Researcher: This site on the CdiI immunity protein mixes aromatic and aliphatic side chains with charged and amide groups. How does a minibinder cover the greasy parts while satisfying the polar ones?

The target is: MQKHTLDKQVNAYLELNQFYSILDPSNFVNGIFSSALAEWDGDYEMQLHTVKKQFNAALEFFQYENSCIPKEVLDGIRTRAFAEWPDDYDMQLHTLNKQVAAWLSLNS

The starting binder is: QNSLLEQVRRIIENNRGRFDPESVVSLIRYLVFQFRQDNDDDDDEDEEIYEEALQLAEEYKEEVLSQ

Computed backbone of the complex, before any changes:
Amino acid sequence: MQKHTLDKQVNAYLELNQFYSILDPSNFVNGIFSSALAEWDGDYEMQLHTVKKQFNAALEFFQYENSCIPKEVLDGIRTRAFAEWPDDYDMQLHTLNKQVAAWLSLNS
Amino acid sequence: QNSLLEQVRRIIENNRGRFDPESVVSLIRYLVFQFRQDNDDDDDEDEEIYEEALQLAEEYKEEVLSQ
Repeated sequence: MQKHTLDKQVNAYLELNQFYSILDPSNFVNGIFSSALAEWDGDYEMQLHTVKKQFNAALEFFQYENSCIPKEVLDGIRTRAFAEWPDDYDMQLHTLNKQVAAWLSLNS
Repeated sequence: QNSLLEQVRRIIENNRGRFDPESVVSLIRYLVFQFRQDNDDDDDEDEEIYEEALQLAEEYKEEVLSQ
């Protein structure tokens, strides 16, 4: 039991380091890693999970398209969500999804 | 044409005036990394598309920094 848990933490630590090494330093990368390390001090599995979740949320947020919403409206939602949740892309994506759903409900 | 290049152009467009250019490059590097992990076919045509995606990101960065 303890060896299995240790192996998972070591594997997560190594994967986290590999992940960081393939990305260039930037405010985006360093912001996500700093937040994950601070939130989950000493828990590399949770750090890795959080980092992956934030990167994936950022990808989805900035790729989001919806032909049922005017582009100007969607750009406004994106701008507000980006500004409301600095460095928290999971919350940016959550906010975008909620605002899109609300707009569609009111305008369909 | 290619799903990767379409996504890269979308990310760049949706980031104009938002992320700093280095952060846009980092986001696109992550996207390319995911495409490589999802493909088990390692041929030269795939590598050319990955290199083009990264070049688009670098061209955007140079465009913004030159202004």

Modeller: Each binder mutant is compared with the parent sequence, the best design so far. All structures and binding outcomes here are computed from modelled interfaces, not measured.

Researcher: Take arginine 10 to lysine, glutamate 22 to glycine and tyrosine 30 to phenylalanine.

Modeller: Arg10 touches the target's Gln63 and Glu65, Glu22 grazes its Ser26, and Tyr30 lies against its Phe19, Phe55 and Leu59 while hydrogen-bonding to Asn56. The mutant ranks far lower. Phe30 keeps the packing but lacks the bonding hydroxyl, and glycine may loosen the second helix; neither effect is isolated.

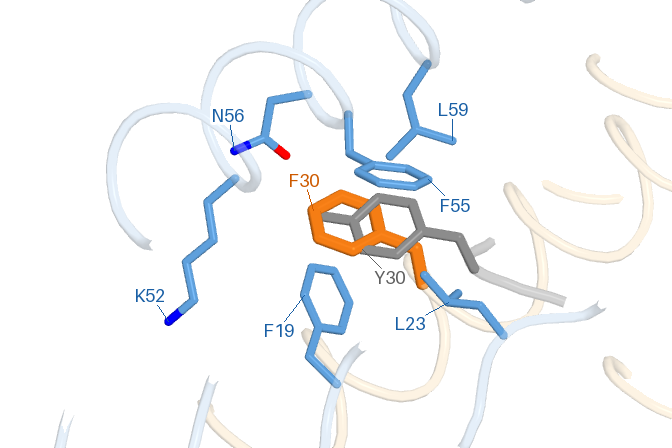
Tyrosine 30 to phenylalanine near target Phe55, Asn56 and Leu59, with the old side chain gray, the new orange and target residues blue. In every panel, a dashed line is a polar contact in that particular model; the discussion ignores those that don't recur across predictions.

Researcher: What about arginine 18 to isoleucine, glutamate 22 to lysine and leucine 27 to phenylalanine?

Modeller: Arg18 hydrogen-bonds to the target's Thr79 and Asp75 backbone; Leu27 nestles among its Phe28, Ala58, Leu59 and Phe62. This comes out far behind in the prediction. Ile18 hardly reaches the target, Lys22 has no stable contact, and Phe27 loses Phe28, perhaps because a ring fits that hollow poorly.

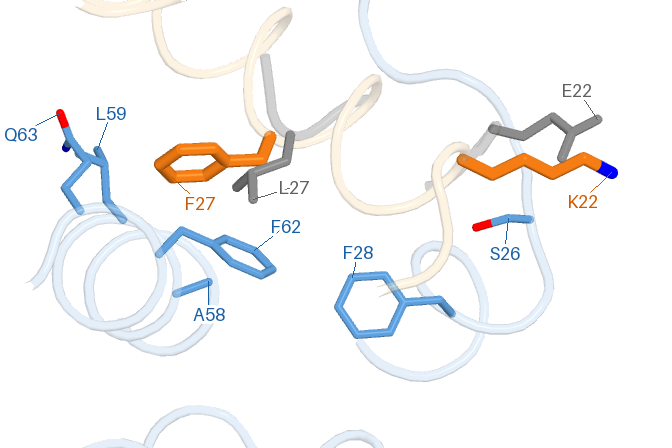
Leucine 27 to phenylalanine and glutamate 22 to lysine, with target Ser26, Phe28 and Phe62.

Researcher: Phenylalanine 19 to glutamine, serine 26 to alanine and arginine 29 to lysine?

Modeller: The binder's Phe19 contacts target Phe28, Phe62, Phe82 and Tyr89, while its Ser26 hydrogen-bonds to target Asp24 and Ser26, and Arg29 pairs with Asp24. The mutant ranks higher and becomes the parent sequence. Gln19 has no settled contact here, but Ala26 meets target Phe28, and Lys29 keeps the salt bridge while reaching Ile22 and Leu23. The added nonpolar contact may help.

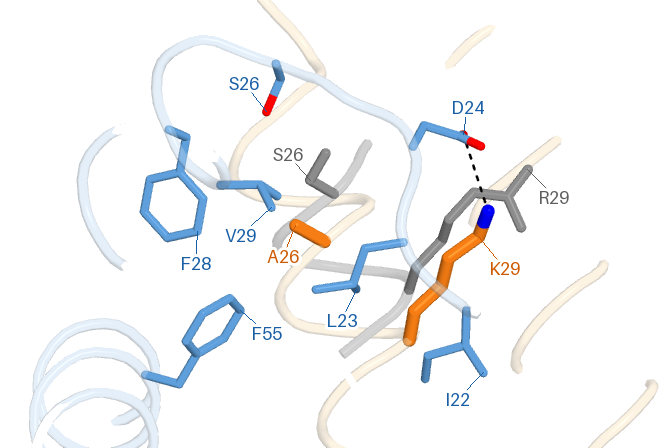
Serine 26 to alanine and arginine 29 to lysine, near target Ile22, Asp24 and Phe28.

Researcher: Glutamine 7 to asparagine, arginine 10 to glycine and alanine 26 to leucine?

Modeller: Gln7 and Arg10 engage the target's Gln63, and Ala26 its Phe28. The result ranks far lower, and the binder cannot be placed reliably. Glycine could weaken the first helix, or leucine could crowd the interface.

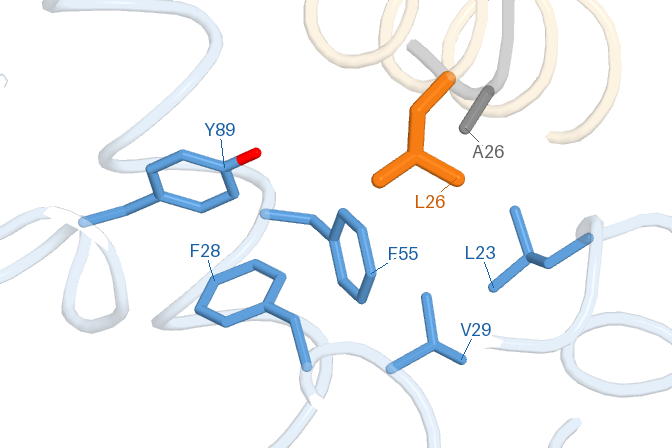
Alanine 26 to leucine, with target Leu23, Phe28 and Val29.

Researcher: Asparagine 15 to alanine?

Modeller: Asn15 touches the target's Phe62 and hydrogen-bonds to its backbone. Alanine comes out behind in the prediction. It still touches Phe62 without the bond, so a polar group may be useful here.

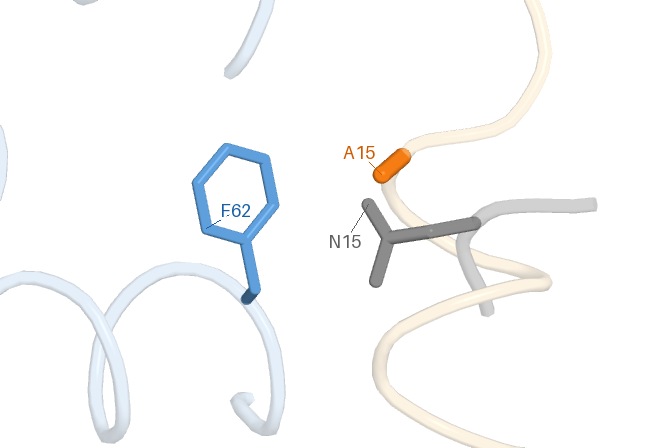
Asparagine 15 to alanine beside target Phe62.

Researcher: Valine 24 to proline?

Modeller: Val24, in the second helix, also rests against the target's Phe62. Proline ranks lower. That contact survives, but Asn15 loses its bond to Phe62; proline, lacking a backbone NH, may distort the helix.

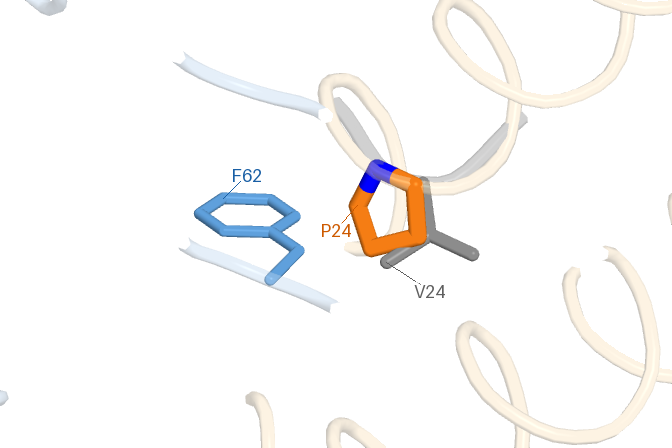
Valine 24 to proline beside target Phe62.

Researcher: Asparagine 15 to serine?

Modeller: This again replaces the amide bonded to the target's Phe62 backbone. Serine comes out ahead in the prediction and joins the parent sequence. It touches Phe62 without that bond, and binder Ile11 and Asn14 move against the same residue. Alanine shows similar changes, so the contacts don't explain the difference.

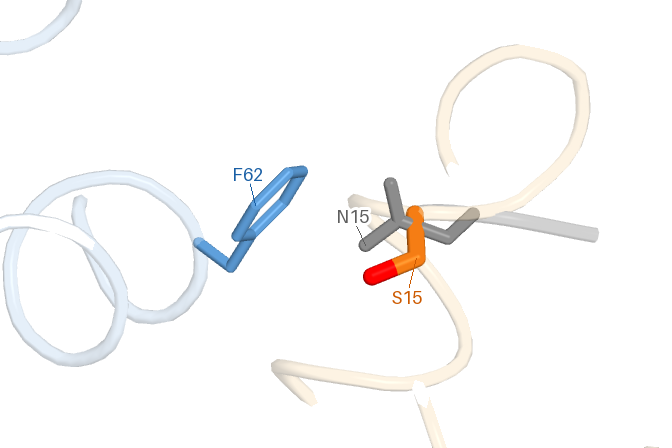
Asparagine 15 to serine beside target Phe62, with the old binder laid onto the new pose.

Researcher: Asparagine 14 to glutamate, aspartate 20 to leucine and leucine 31 to valine?

Modeller: Asn14 hydrogen-bonds to the target's Glu65, Arg78 and Phe62 backbone; Asp20 skims its Asn27, and Leu31 meets its Leu59. Together these rank lower. Val31 retains Leu59 and Leu20 finds no partner, while Glu14 loses the hydrogen bonds, plausibly because a carboxylate cannot donate as an amide does.

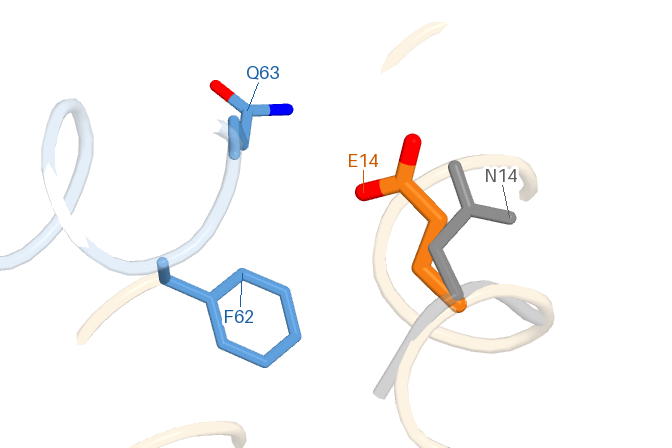
Asparagine 14 to glutamate near target Phe62 and Gln63, with the old binder laid onto the new pose.

Researcher: Arginine 18 to isoleucine, glutamate 22 to aspartate and serine 23 to aspartate?

Modeller: Arg18 now forms a salt bridge with the target's Asp75, Glu22 is peripheral, and Ser23 bonds to the backbone of target Asn27 and Phe28. The mutant ranks about level, so the parent sequence stays. Ile18 lies against target Phe62, Arg78, Thr79 and Phe82, and Asp23 bonds to Ser26. These contacts may offset those lost.

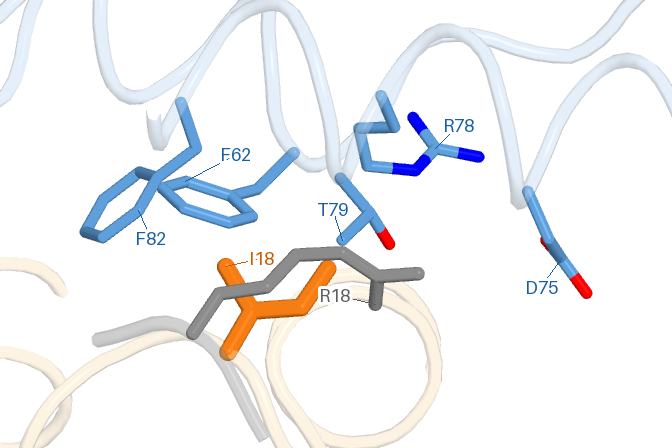
Arginine 18 to isoleucine among target Phe62, Asp75, Arg78 and Phe82.

Researcher: Glutamine 19 back to phenylalanine?

Modeller: In this parent sequence, Gln19 touches the target's Phe62 and Phe82 and hydrogen-bonds to Tyr89. The ranking hardly moves, and glutamine stays. The ring contacts those same residues and Phe28, apparently an even exchange for the bond.

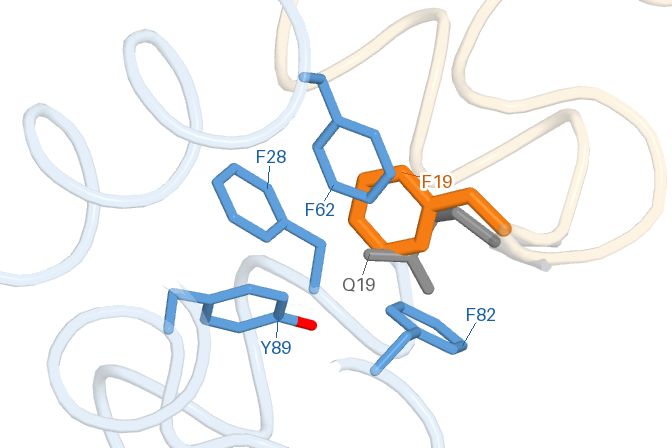
Glutamine 19 to phenylalanine among target Phe28, Phe62, Phe82 and Tyr89.

Researcher: Asparagine 14 to valine, leucine 27 to tryptophan and tyrosine 30 to serine?

Modeller: Asn14 holds its polar network, Leu27 fills the hollow by target Ala58, and Tyr30 bonds to target Asn56. The combination falls far behind in the prediction. Trp27 keeps leucine's neighbours, but Val14 cannot make side-chain hydrogen bonds and Ser30 reaches neither Asn56 nor Leu59. Either loss could contribute.

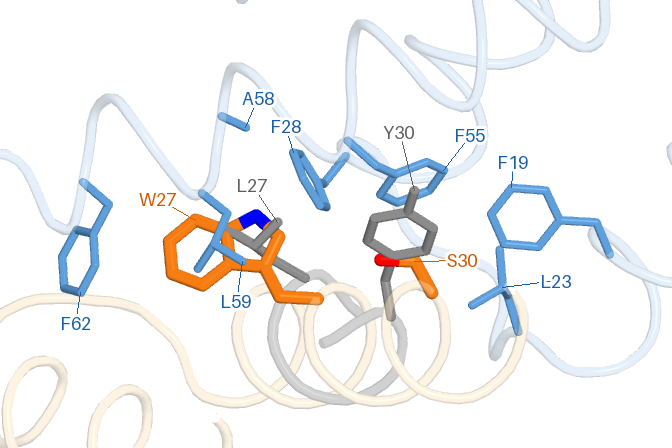
Leucine 27 to tryptophan and tyrosine 30 to serine, near target Phe28, Phe55 and Leu59.

Researcher: Phenylalanine 33 to tyrosine?

Modeller: Phe33 covers the target's Phe19 and Ile22. Tyrosine ranks about the same and is not kept. Its ring makes the same contacts, and the hydroxyl seems to add nothing.

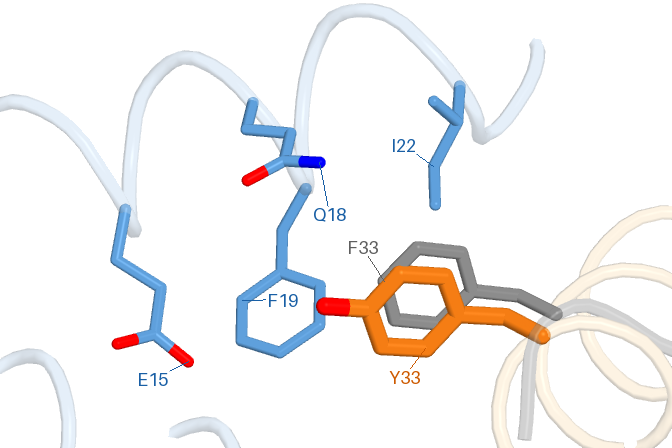
Phenylalanine 33 to tyrosine beside target Phe19 and Ile22.

Researcher: Asparagine 14 to phenylalanine, lysine 29 to glutamate and glutamine 34 to serine?

Modeller: Besides Asn14's network, this involves Lys29's salt bridge to target Asp24 and Gln34's hydrogen bond to target Asn56. The mutant ranks lower. Phe14 spreads across target Phe61, Phe62 and Phe82 without hydrogen bonds, Ser34 falls short of Asn56, and Glu29 puts negative charge beside Asp24. The extra packing probably cannot repay those costs.

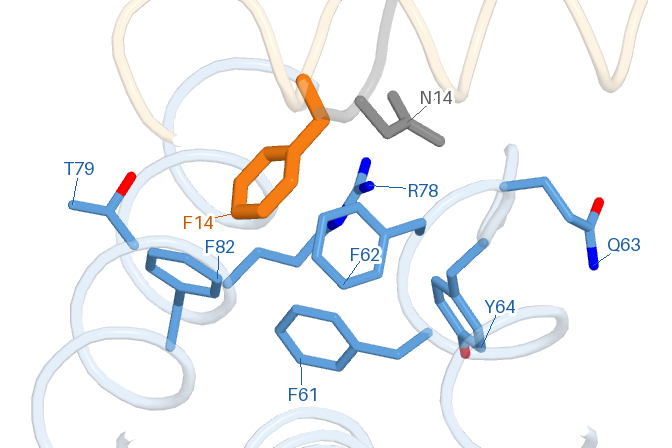
Asparagine 14 to phenylalanine near target Phe61, Phe62, Arg78 and Phe82.

Researcher: Arginine 18 to glutamate, glutamine 19 to isoleucine and alanine 26 to isoleucine?

Modeller: Arg18 pairs with target Asp75, Gln19 bonds to target Tyr89, and Ala26 only brushes the region around target Phe28. This comes out behind in the prediction. The salt bridge and the Tyr89 bond disappear. Ile26 presses against target Asp24, Phe28 and Val29, and its bulk may be why binder Ser23 loses its bond to Phe28.

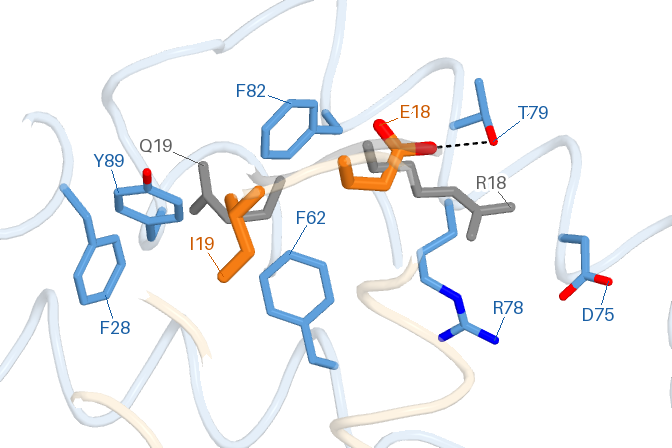
Arginine 18 to glutamate and glutamine 19 to isoleucine, near target Asp75, Phe82 and Tyr89.

Researcher: Glutamate 62 to alanine?

Modeller: Glu62, on the binder's third helix, has no lasting target contact. The ranking is essentially unchanged, and the mutation is dropped. Alanine makes no contact either, as expected away from the interface.

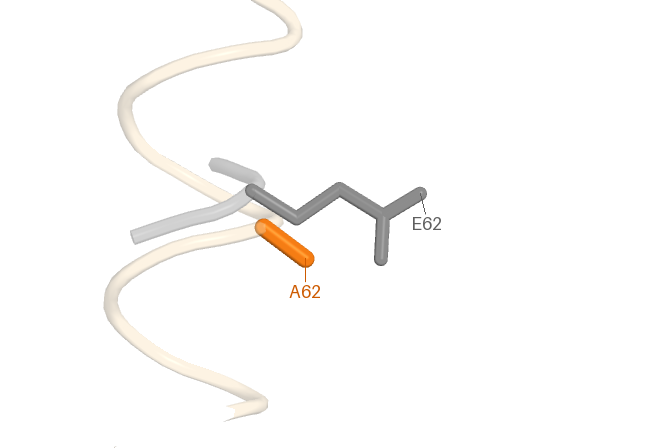
Glutamate 62 to alanine, with no target residue close enough to draw.

Researcher: Glutamine 7 to tyrosine, arginine 18 to lysine and tyrosine 30 to histidine?

Modeller: Gln7 bonds to the target's Gln63, Arg18 to its Asp75 and Thr79, and Tyr30 to its Asn56. The mutant ranks lower. His30 preserves both bond and packing, whereas Tyr7 scarcely meets Gln63 and Lys18 loses arginine's polar links, making those the likelier causes.

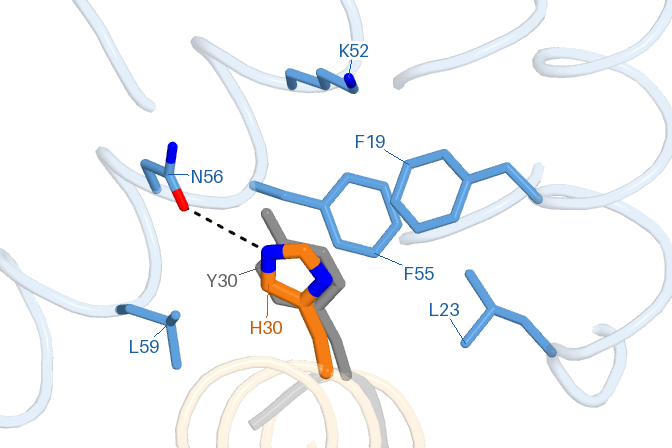
Tyrosine 30 to histidine near target Phe55, Asn56 and Leu59.

Researcher: Arginine 18 to isoleucine, glutamine 19 to phenylalanine and aspartate 42 to proline?

Modeller: Arg18 and Gln19 make the loop's polar links to target Asp75, Thr79 and Tyr89; Asp42 sits in another loop, off the interface. The mutant comes out ahead in the prediction and is the new parent sequence. Ile18 and Phe19 both contact target Phe62 and Phe82, while Pro42 stays clear. Neighbouring hydrophobic residues may reinforce each other, or proline may stiffen its loop; no mutant separates these possibilities.

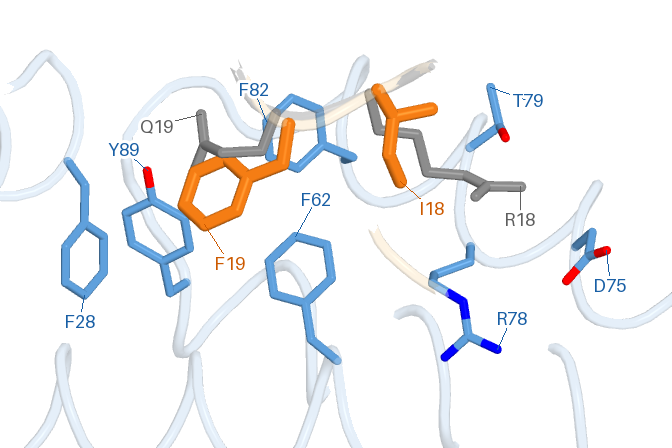
Arginine 18 to isoleucine and glutamine 19 to phenylalanine, near target Phe62, Phe82 and Tyr89.

Researcher: Phenylalanine 33 to tyrosine, on this parent sequence?

Modeller: Phe33 still lies over the target's Phe19 and Ile22. Again the two rank alike, and phenylalanine stays. The contacts are unchanged, suggesting the ring does the work.

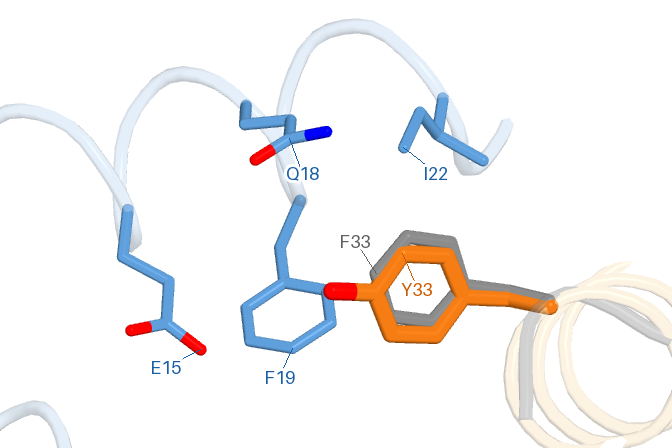
Phenylalanine 33 to tyrosine, with target Gln18, Phe19 and Ile22.

Researcher: Glutamine 34 to glutamate?

Modeller: Gln34 hydrogen-bonds to the target's Asn56. Glutamate comes out neither ahead nor behind in the prediction and is not adopted. It has no persistent contact, so that bond appears dispensable.

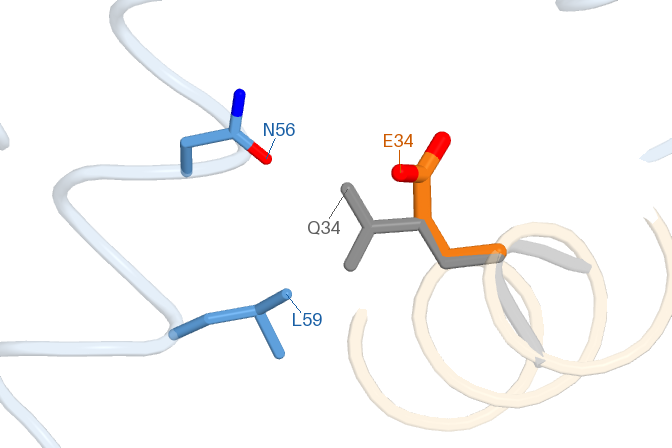
Glutamine 34 to glutamate near target Asn56 and Leu59.

Researcher: Which design is best overall?

Modeller: The one carrying Ser15, Ile18, Ala26, Lys29 and Pro42, with Phe19 restored. It ranks far higher than the start, with a confidently predicted interface.

Its sequence is: QNSLLEQVRRIIENSRGIFDPESVVALIKYLVFQFRQDNDDPDDEDEEIYEEALQLAEEYKEEVLSQ

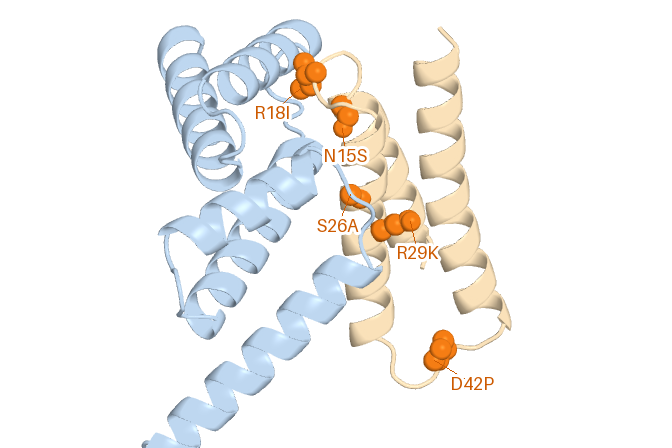
The final complex, with the target pale blue, the binder pale orange and side chains that differ from the start as orange spheres.

Researcher: So what does this target want from a binder?

Modeller: The predictions favor hydrophobic cover with well-placed polar groups. The binder's Ile18 and Phe19 together cover the target's Phe62 and Phe82, Leu27 fills the hollow between its Phe28 and Leu59, and either phenylalanine or tyrosine at 33 covers its Phe19 and Ile22. Binder position 30 seems to need a ring that can also bond to target Asn56. The favored polar residues are Gln7 facing target Gln63, Asn14 linking target Phe62, Glu65 and Arg78, serine at 15, and a positive charge at 29 facing target Asp24.

Avoid alanine at binder position 15 and proline at 24. Bulk at 26 or 27, an acid at 29 and replacing Asn14 also look unfavorable, though that evidence comes only from combined mutations.